The target is a polyketide cyclase / dehydrase and lipid transport protein, and the binder is a small helical protein of 94 residues.

Target sequence: MVVYFECITKTSTPREEMFDRARNIDTHRASMAKSREEAIAGTTTGLITLGEEVTWRAWHFGVPLRMTNRITAMQAPEYFIDEQVRGPFKTFRNVHEFTADHTGCTMIDRIEFQAPFGLLGQLAEKLVLTKYLRKLIEERNRHLALVIAADT

Starting binder sequence, the first reference: PSELAALLAEILREAEELARESGNDNDEDVEEVRAFLERFAERVGGSGDTSLAAVESLSPAEFAAIAGADDGDASELFFMLRQLLFHIDRRQQQ

Every structure and every binding effect described here was computed by a model; none was measured in an experiment.

The first step combined E14G, E21D and V33P with R82K. Together they were expected to hurt binding, so the reference stayed as it was. On the binder's helix 1, E14 had rested against the target's L123 and E21 had formed a salt bridge with its K126. G14 hardly reached L123, and D21 made no steady contact. On helix 2, P33 kept L120 but lost L119, while K82 on helix 5 preserved the hydrogen bond to the backbone of F61. The shorter acid at 21 probably fell short of K126, though the four changes cannot be separated.

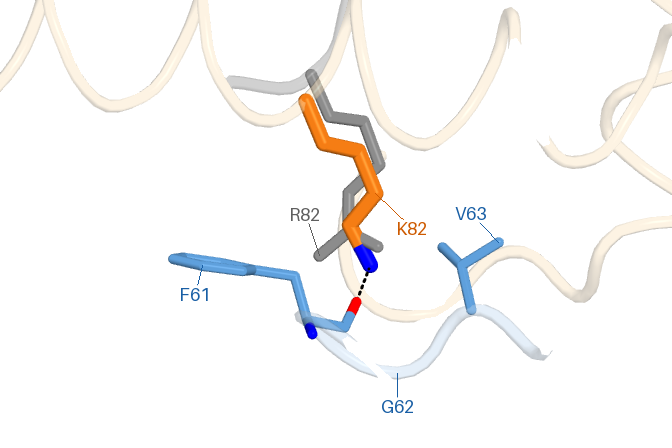
Close-up of R82K, with the old side chain in gray, the new one in orange and the target's F61, G62 and V63 in blue. Throughout, dashed lines are the polar contacts of just the one model drawn; a bond that most other predictions lack is treated as absent in the text.

Next came D29N on helix 2 with F78W, F79L and R82W on helix 5. This set was computed to be strongly unfavorable, and the reference was kept. In the reference, F79 lay among the target's H60, F61, V63 and Y132, D29 touched L119, and R82 hydrogen-bonded to the backbone of F61. The model could not settle on a placement for the changed binder, so no new contacts can be read. Replacing a broad aromatic ring with leucine at 79 may have cost contact area, but the blame cannot be assigned.

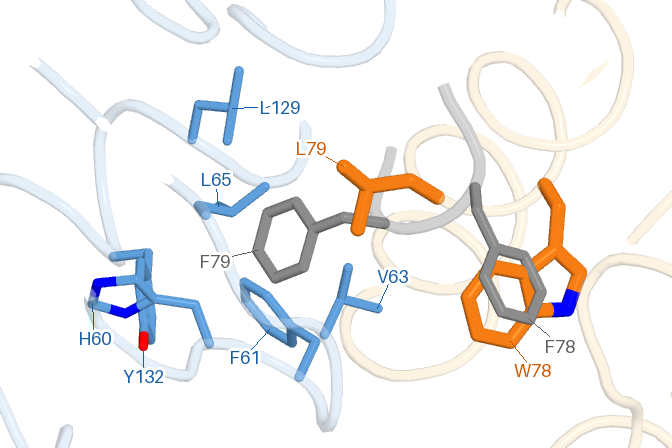
Close-up of F79L and F78W beside the target's H60, F61, V63, L65, L129 and Y132.

The following step tried I11L and E14R on helix 1, and D73N and L84I on helix 5. Computed binding went down, and the reference did not change. Several contacts had improved: L11 now met the target's L120 and L123, N73 met F117, and R14 still lay on L123. Against that, I84 lost L127, one of four residues L84 had covered, and the unchanged V33 lost L120. The poorer cover of this leucine-rich surface may have outweighed the gains, but the contacts do not settle it.

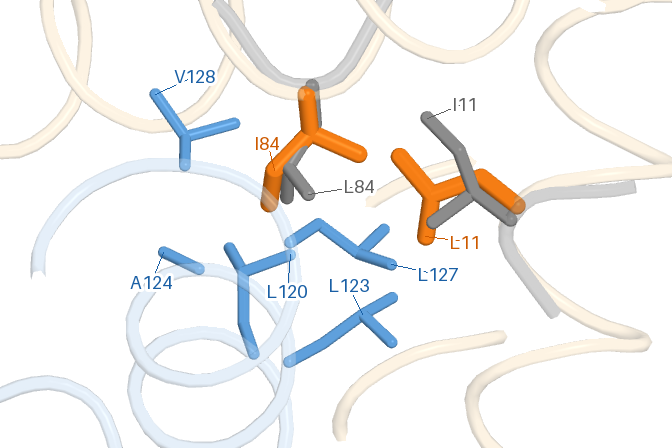
Close-up of L84I and I11L beside the target's L120, L123, A124, L127 and V128.

V33E was then combined with D73V, F78N and F79L. The set was expected to hurt, leaving the reference in place. The side chain of E33 gained hydrogen bonds to the backbone of the target's L119 and L120 while still touching both residues, and V73 gained F117. L79 kept F61 and V63 and added L65, but gave up H60 and Y132. N78 found no steady partner, and the unchanged R82 lost its hydrogen bond to F61. One plausible cost is the charge of E33 set among leucines, which its new hydrogen bonds may not have repaid.

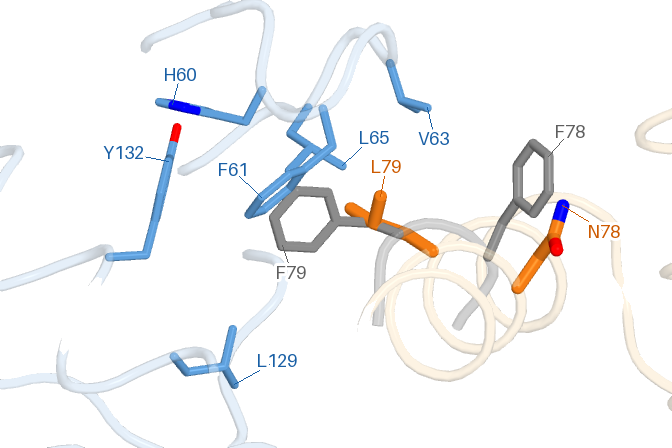
Close-up of F79L and F78N beside the target's H60, F61, V63, L65, L129 and Y132.

Another step joined D29E, D73E, F78Y and R82A. It was computed to be unfavorable, and the reference held. E29 stayed against the target's L119, as D29 had. E73 now touched F117 and Y78 touched V63, where the original residues had only come near. A82, however, had no steady contact in place of the arginine's hydrogen bond to the backbone of F61. Alanine has no polar group in its side chain to replace that bond, which may be part of the loss.

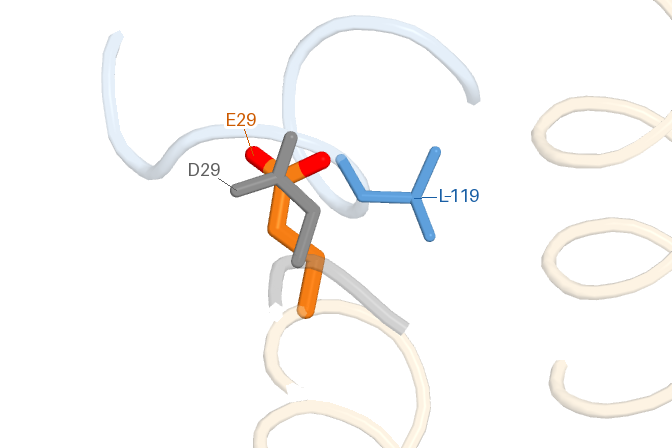
Close-up of D29E beside the target's L119.

E21K on helix 1 was tried with L77I, M80L and Q83D on helix 5. Computed binding went down by a wide margin, so none of these was carried forward. E21 had paired with the target's K126, L77 had sat on F117, M80 had covered F117, L120, G121 and A124, and Q83 had touched F61. With no reliable placement for the new version, its contacts are unknown. K21 would put a positive charge where a negative one had faced a lysine, a likely source of repulsion, but three other changes came with it.

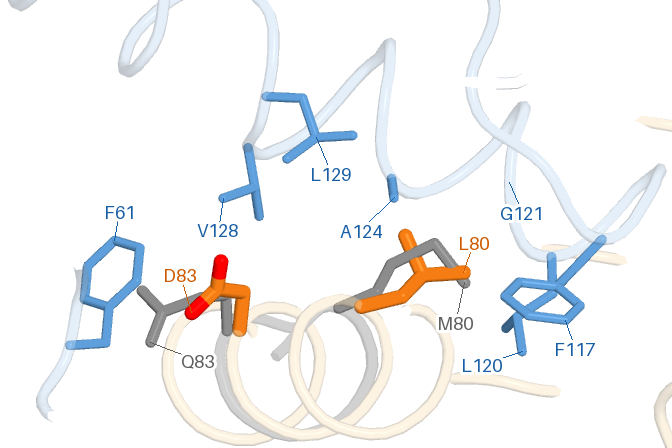
Close-up of M80L and Q83D beside the target's F61, F117, L120, G121, A124, V128 and L129.

The next set was L18Y on helix 1, D29T on helix 2, and L77A and F78Y on helix 5. It was expected to hurt badly, and the reference remained. L18 had nestled against the target's L119, Q122 and L123, D29 against L119, and L77 against F117. Again the modelled position was too uncertain to show what replaced them. L77A removes much of a greasy side chain facing an aromatic ring, which could weaken that spot, but its share of the loss is unknown.

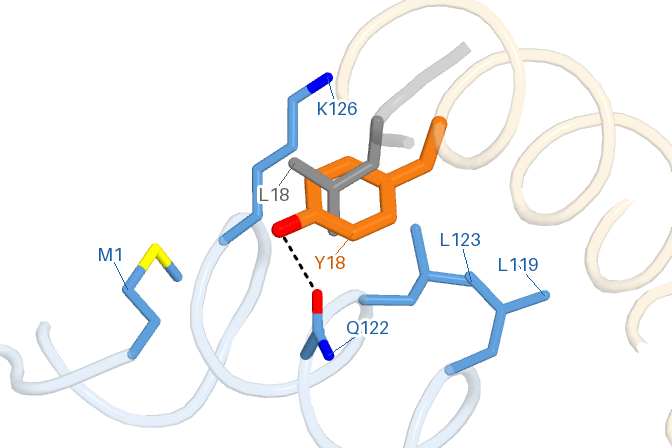
Close-up of L18Y beside the target's M1, L119, Q122, L123 and K126.

Q83A was tested alone on helix 5. It was expected to help, and it became part of the new reference. Q83 had touched the target's F61; the smaller A83 touched both F61 and V128. Nearby, F79 gained L65 and L129, while M80 gained A115 but lost L120. Alanine has no polar amide to leave against these nonpolar neighbors, a reasonable explanation for the gain. Because nothing else changed, the predicted benefit belongs to this substitution.

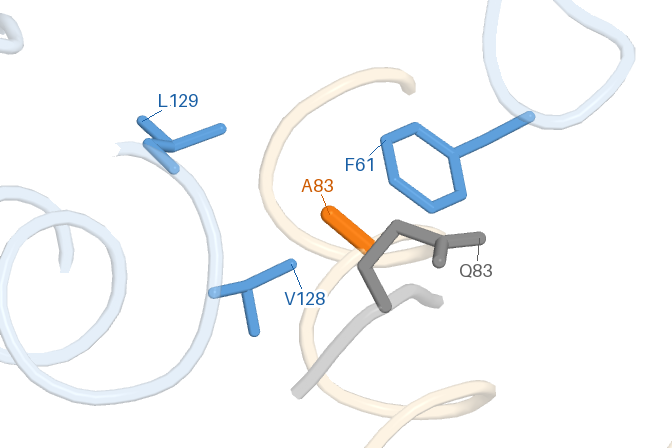
Close-up of Q83A beside the target's F61, V128 and L129.

H87K, near the end of helix 5, was also made alone. Computed binding barely moved, and the histidine was kept in the reference. Both H87 and K87 lay against the target's L127 and V128. The lysine also came close to K131, another positive charge. Its carbon chain can still cover nonpolar residues, so any mild repulsion may have been offset.

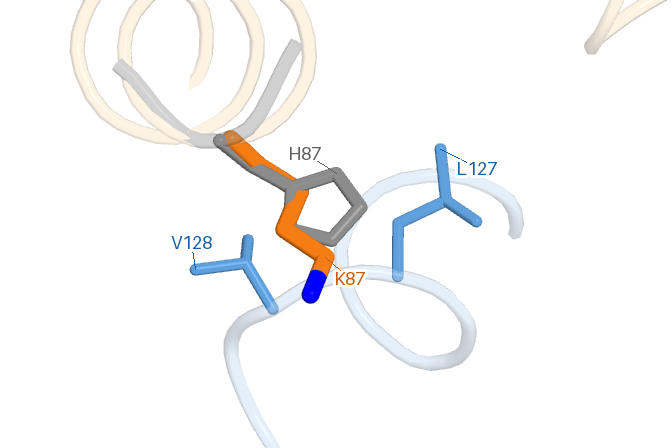
Close-up of H87K beside the target's L127 and V128.

E14L, V33T, F79V and M80I were then introduced together. No clear effect was computed, and the reference was not updated. L14 kept the target's L123 but lost L127, while T33 came only near L119 and L120. V79 held F61, V63 and L65 but gave up H60, P88 and L129. I80 kept P116 and F117 and exchanged A115 and A124 for L120. All four new side chains are uncharged, which suits a largely nonpolar surface and may explain why the lost contacts cost so little.

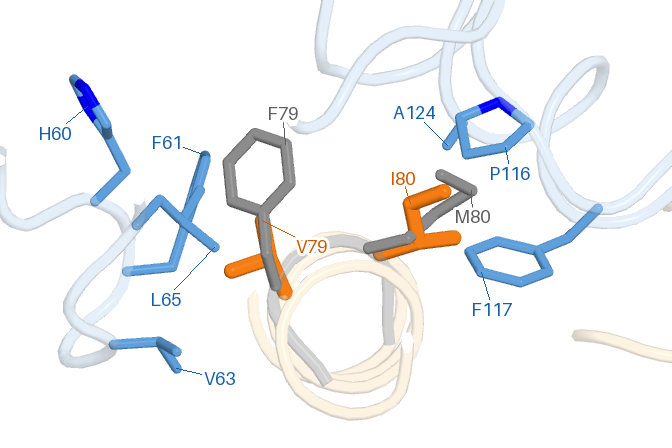
Close-up of M80I and F79V beside the target's H60, F61, V63, L65, P116, F117 and A124.

A41Y was a single change on helix 2. It was computed to be neutral, so A41 stayed. Neither the alanine nor the tyrosine had a steady contact with the target. A side chain that does not meet the partner would be expected to have little direct influence on binding, whatever its size.

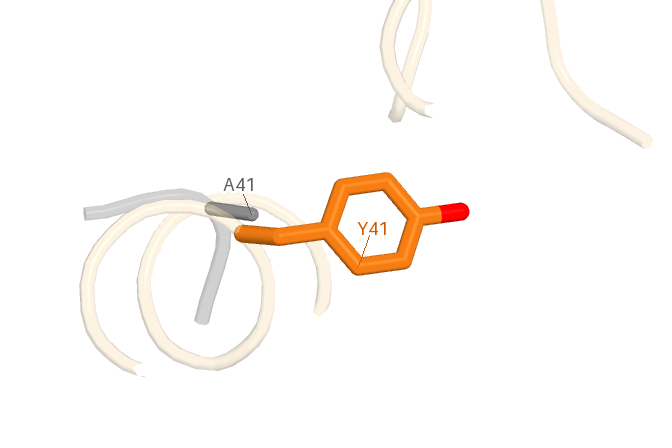
Close-up of A41Y, where no target residue is close enough to be drawn.

F86I, on helix 5, was likewise tested by itself. Predicted binding was essentially unchanged, and F86 remained in the reference. The phenylalanine had only skirted the target's F61, whereas I86 rested against it. Both side chains are nonpolar, which may be why they were interchangeable here; the closer contact brought no visible gain.

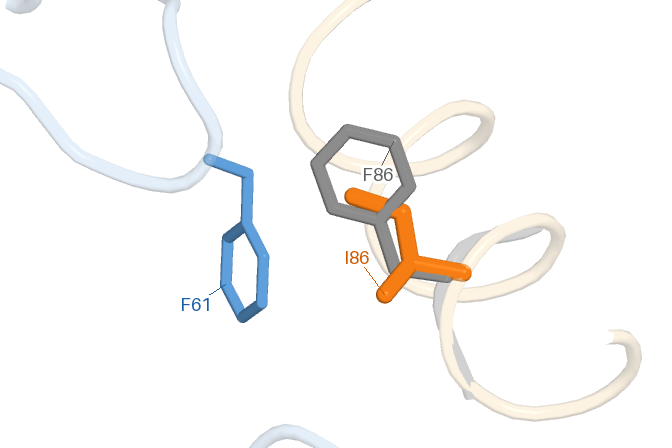
Close-up of F86I beside the target's F61.

The next step brought together F63H on helix 4 with E76D, R82E and I88F on helix 5. Computed binding went down, and the reference was retained. H63 gained the target's V63 and F88 gained L127, while D76 kept P88 and F117. E82 also met V63, but the hydrogen bond that R82 had made to the backbone of F61 was gone. A negative charge against a nonpolar valine is a poor match and may have contributed, though the changes were not tested apart.

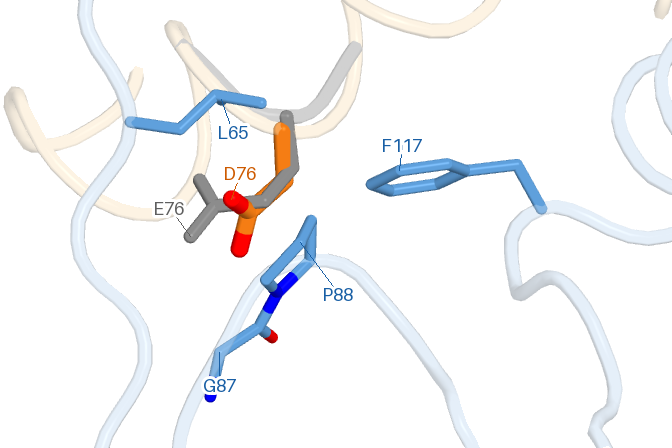
Close-up of E76D beside the target's L65, G87, P88 and F117.

E76A was examined alone at the same helix 5 position. The computed effect was negligible, and E76 was kept. A76 still touched the target's P88 and F117, as the glutamate had. F79 exchanged V63 for F89, and H87 gained a hydrogen bond to the backbone of L127. The preserved contacts suggest that a charge at 76 is not needed against this nonpolar pair.

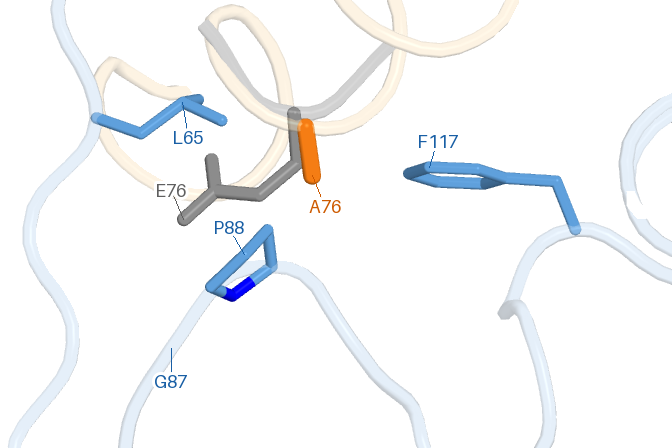
Close-up of E76A beside the target's L65, G87, P88 and F117.

S51T, in a loop, was combined with F78R, R82F and R91K on helix 5. The set was expected to help, and all four changes entered the reference alongside A83. R78 and F82 both lay on the target's V63. In exchange, R82's hydrogen bond to F61 disappeared and F79 no longer touched V63. T51 and K91 had no steady target contact, like the residues they replaced. The nonpolar ring of F82 suits V63 and may have repaid the lost hydrogen bond, but the separate effects of F78R and R82F are unknown.

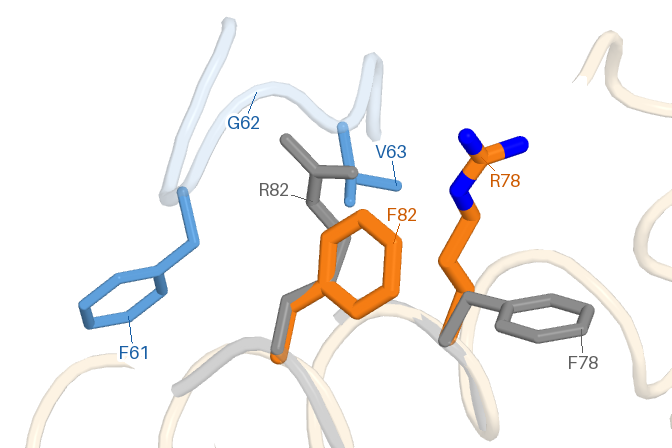
Close-up of R82F and F78R beside the target's F61, G62 and V63.

E14R, A15V and A19R on helix 1 were then joined by F79T on helix 5. The combination was computed to be strongly unfavorable, and the reference was left alone. R14 lost the target's L127, V15 added L123 to L119, and R19 stayed only near L119. T79 retained F61 alone, whereas F79 had also reached H60, L65, P88, F89 and L129. Threonine is smaller and more polar than phenylalanine, so it probably left this nonpolar site poorly filled, although the helix 1 changes may also have contributed.

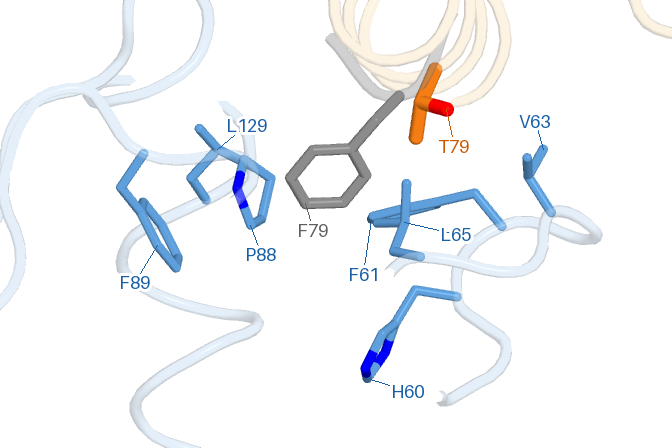
Close-up of F79T beside the target's H60, F61, V63, L65, P88, F89 and L129.

The best design overall therefore carries Q83A, S51T, F78R, R82F and R91K, and is predicted to bind better than the starting one.

Final binder sequence: PSELAALLAEILREAEELARESGNDNDEDVEEVRAFLERFAERVGGSGDTTLAAVESLSPAEFAAIAGADDGDASELRFMLFALLFHIDRKQQQ

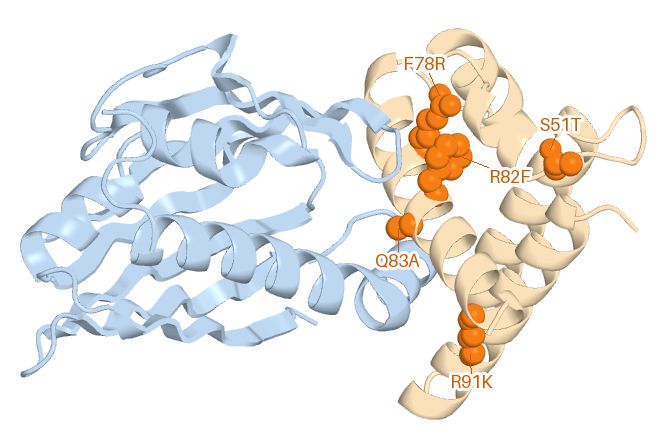
The whole final complex, with the target in pale blue, the binder in pale orange and the side chains that differ from the start shown as orange spheres.

The predictions favor a binder that covers this target's nonpolar surface with well-fitted, mostly greasy side chains. On helix 1, L18 and A15 lie along the target's L119 to L123, and E21 supplies the negative charge that pairs with K126. Both replacements at 21 fell in losing sets, so keeping glutamate is the cautious choice. On helix 2, V33 and F36 continue the nonpolar cover over L119 and L120; threonine at 33 was tolerated within a neutral set, while proline and glutamate appeared only in losing ones.

Helix 5 carries most of the interface. Position 79 favors a large aromatic side chain among H60, F61, L65, P88, F89 and L129. Valine was tolerated in one combination, but leucine and threonine occurred only in unfavorable ones. L77, M80 and L84 supply further nonpolar contact, with isoleucine at 80 tolerated in that same neutral set. Position 83 favors small, nonpolar alanine, the clearest lesson because it was tested alone. At 78 and 82, arginine and phenylalanine work as a pair in the predictions, but neither has been credited separately.

Some positions leave freedom: alanine at 76, lysine at 87, isoleucine at 86 and tyrosine at 41 each made little difference alone. The main things to avoid are a positive charge facing K126, acids against nonpolar patches at 82 or 83, and a small polar side chain at 79. These warnings come from grouped changes, so they are cautions rather than isolated effects. Extra contacts are no guarantee either: new ones at 73 appeared in three losing sets.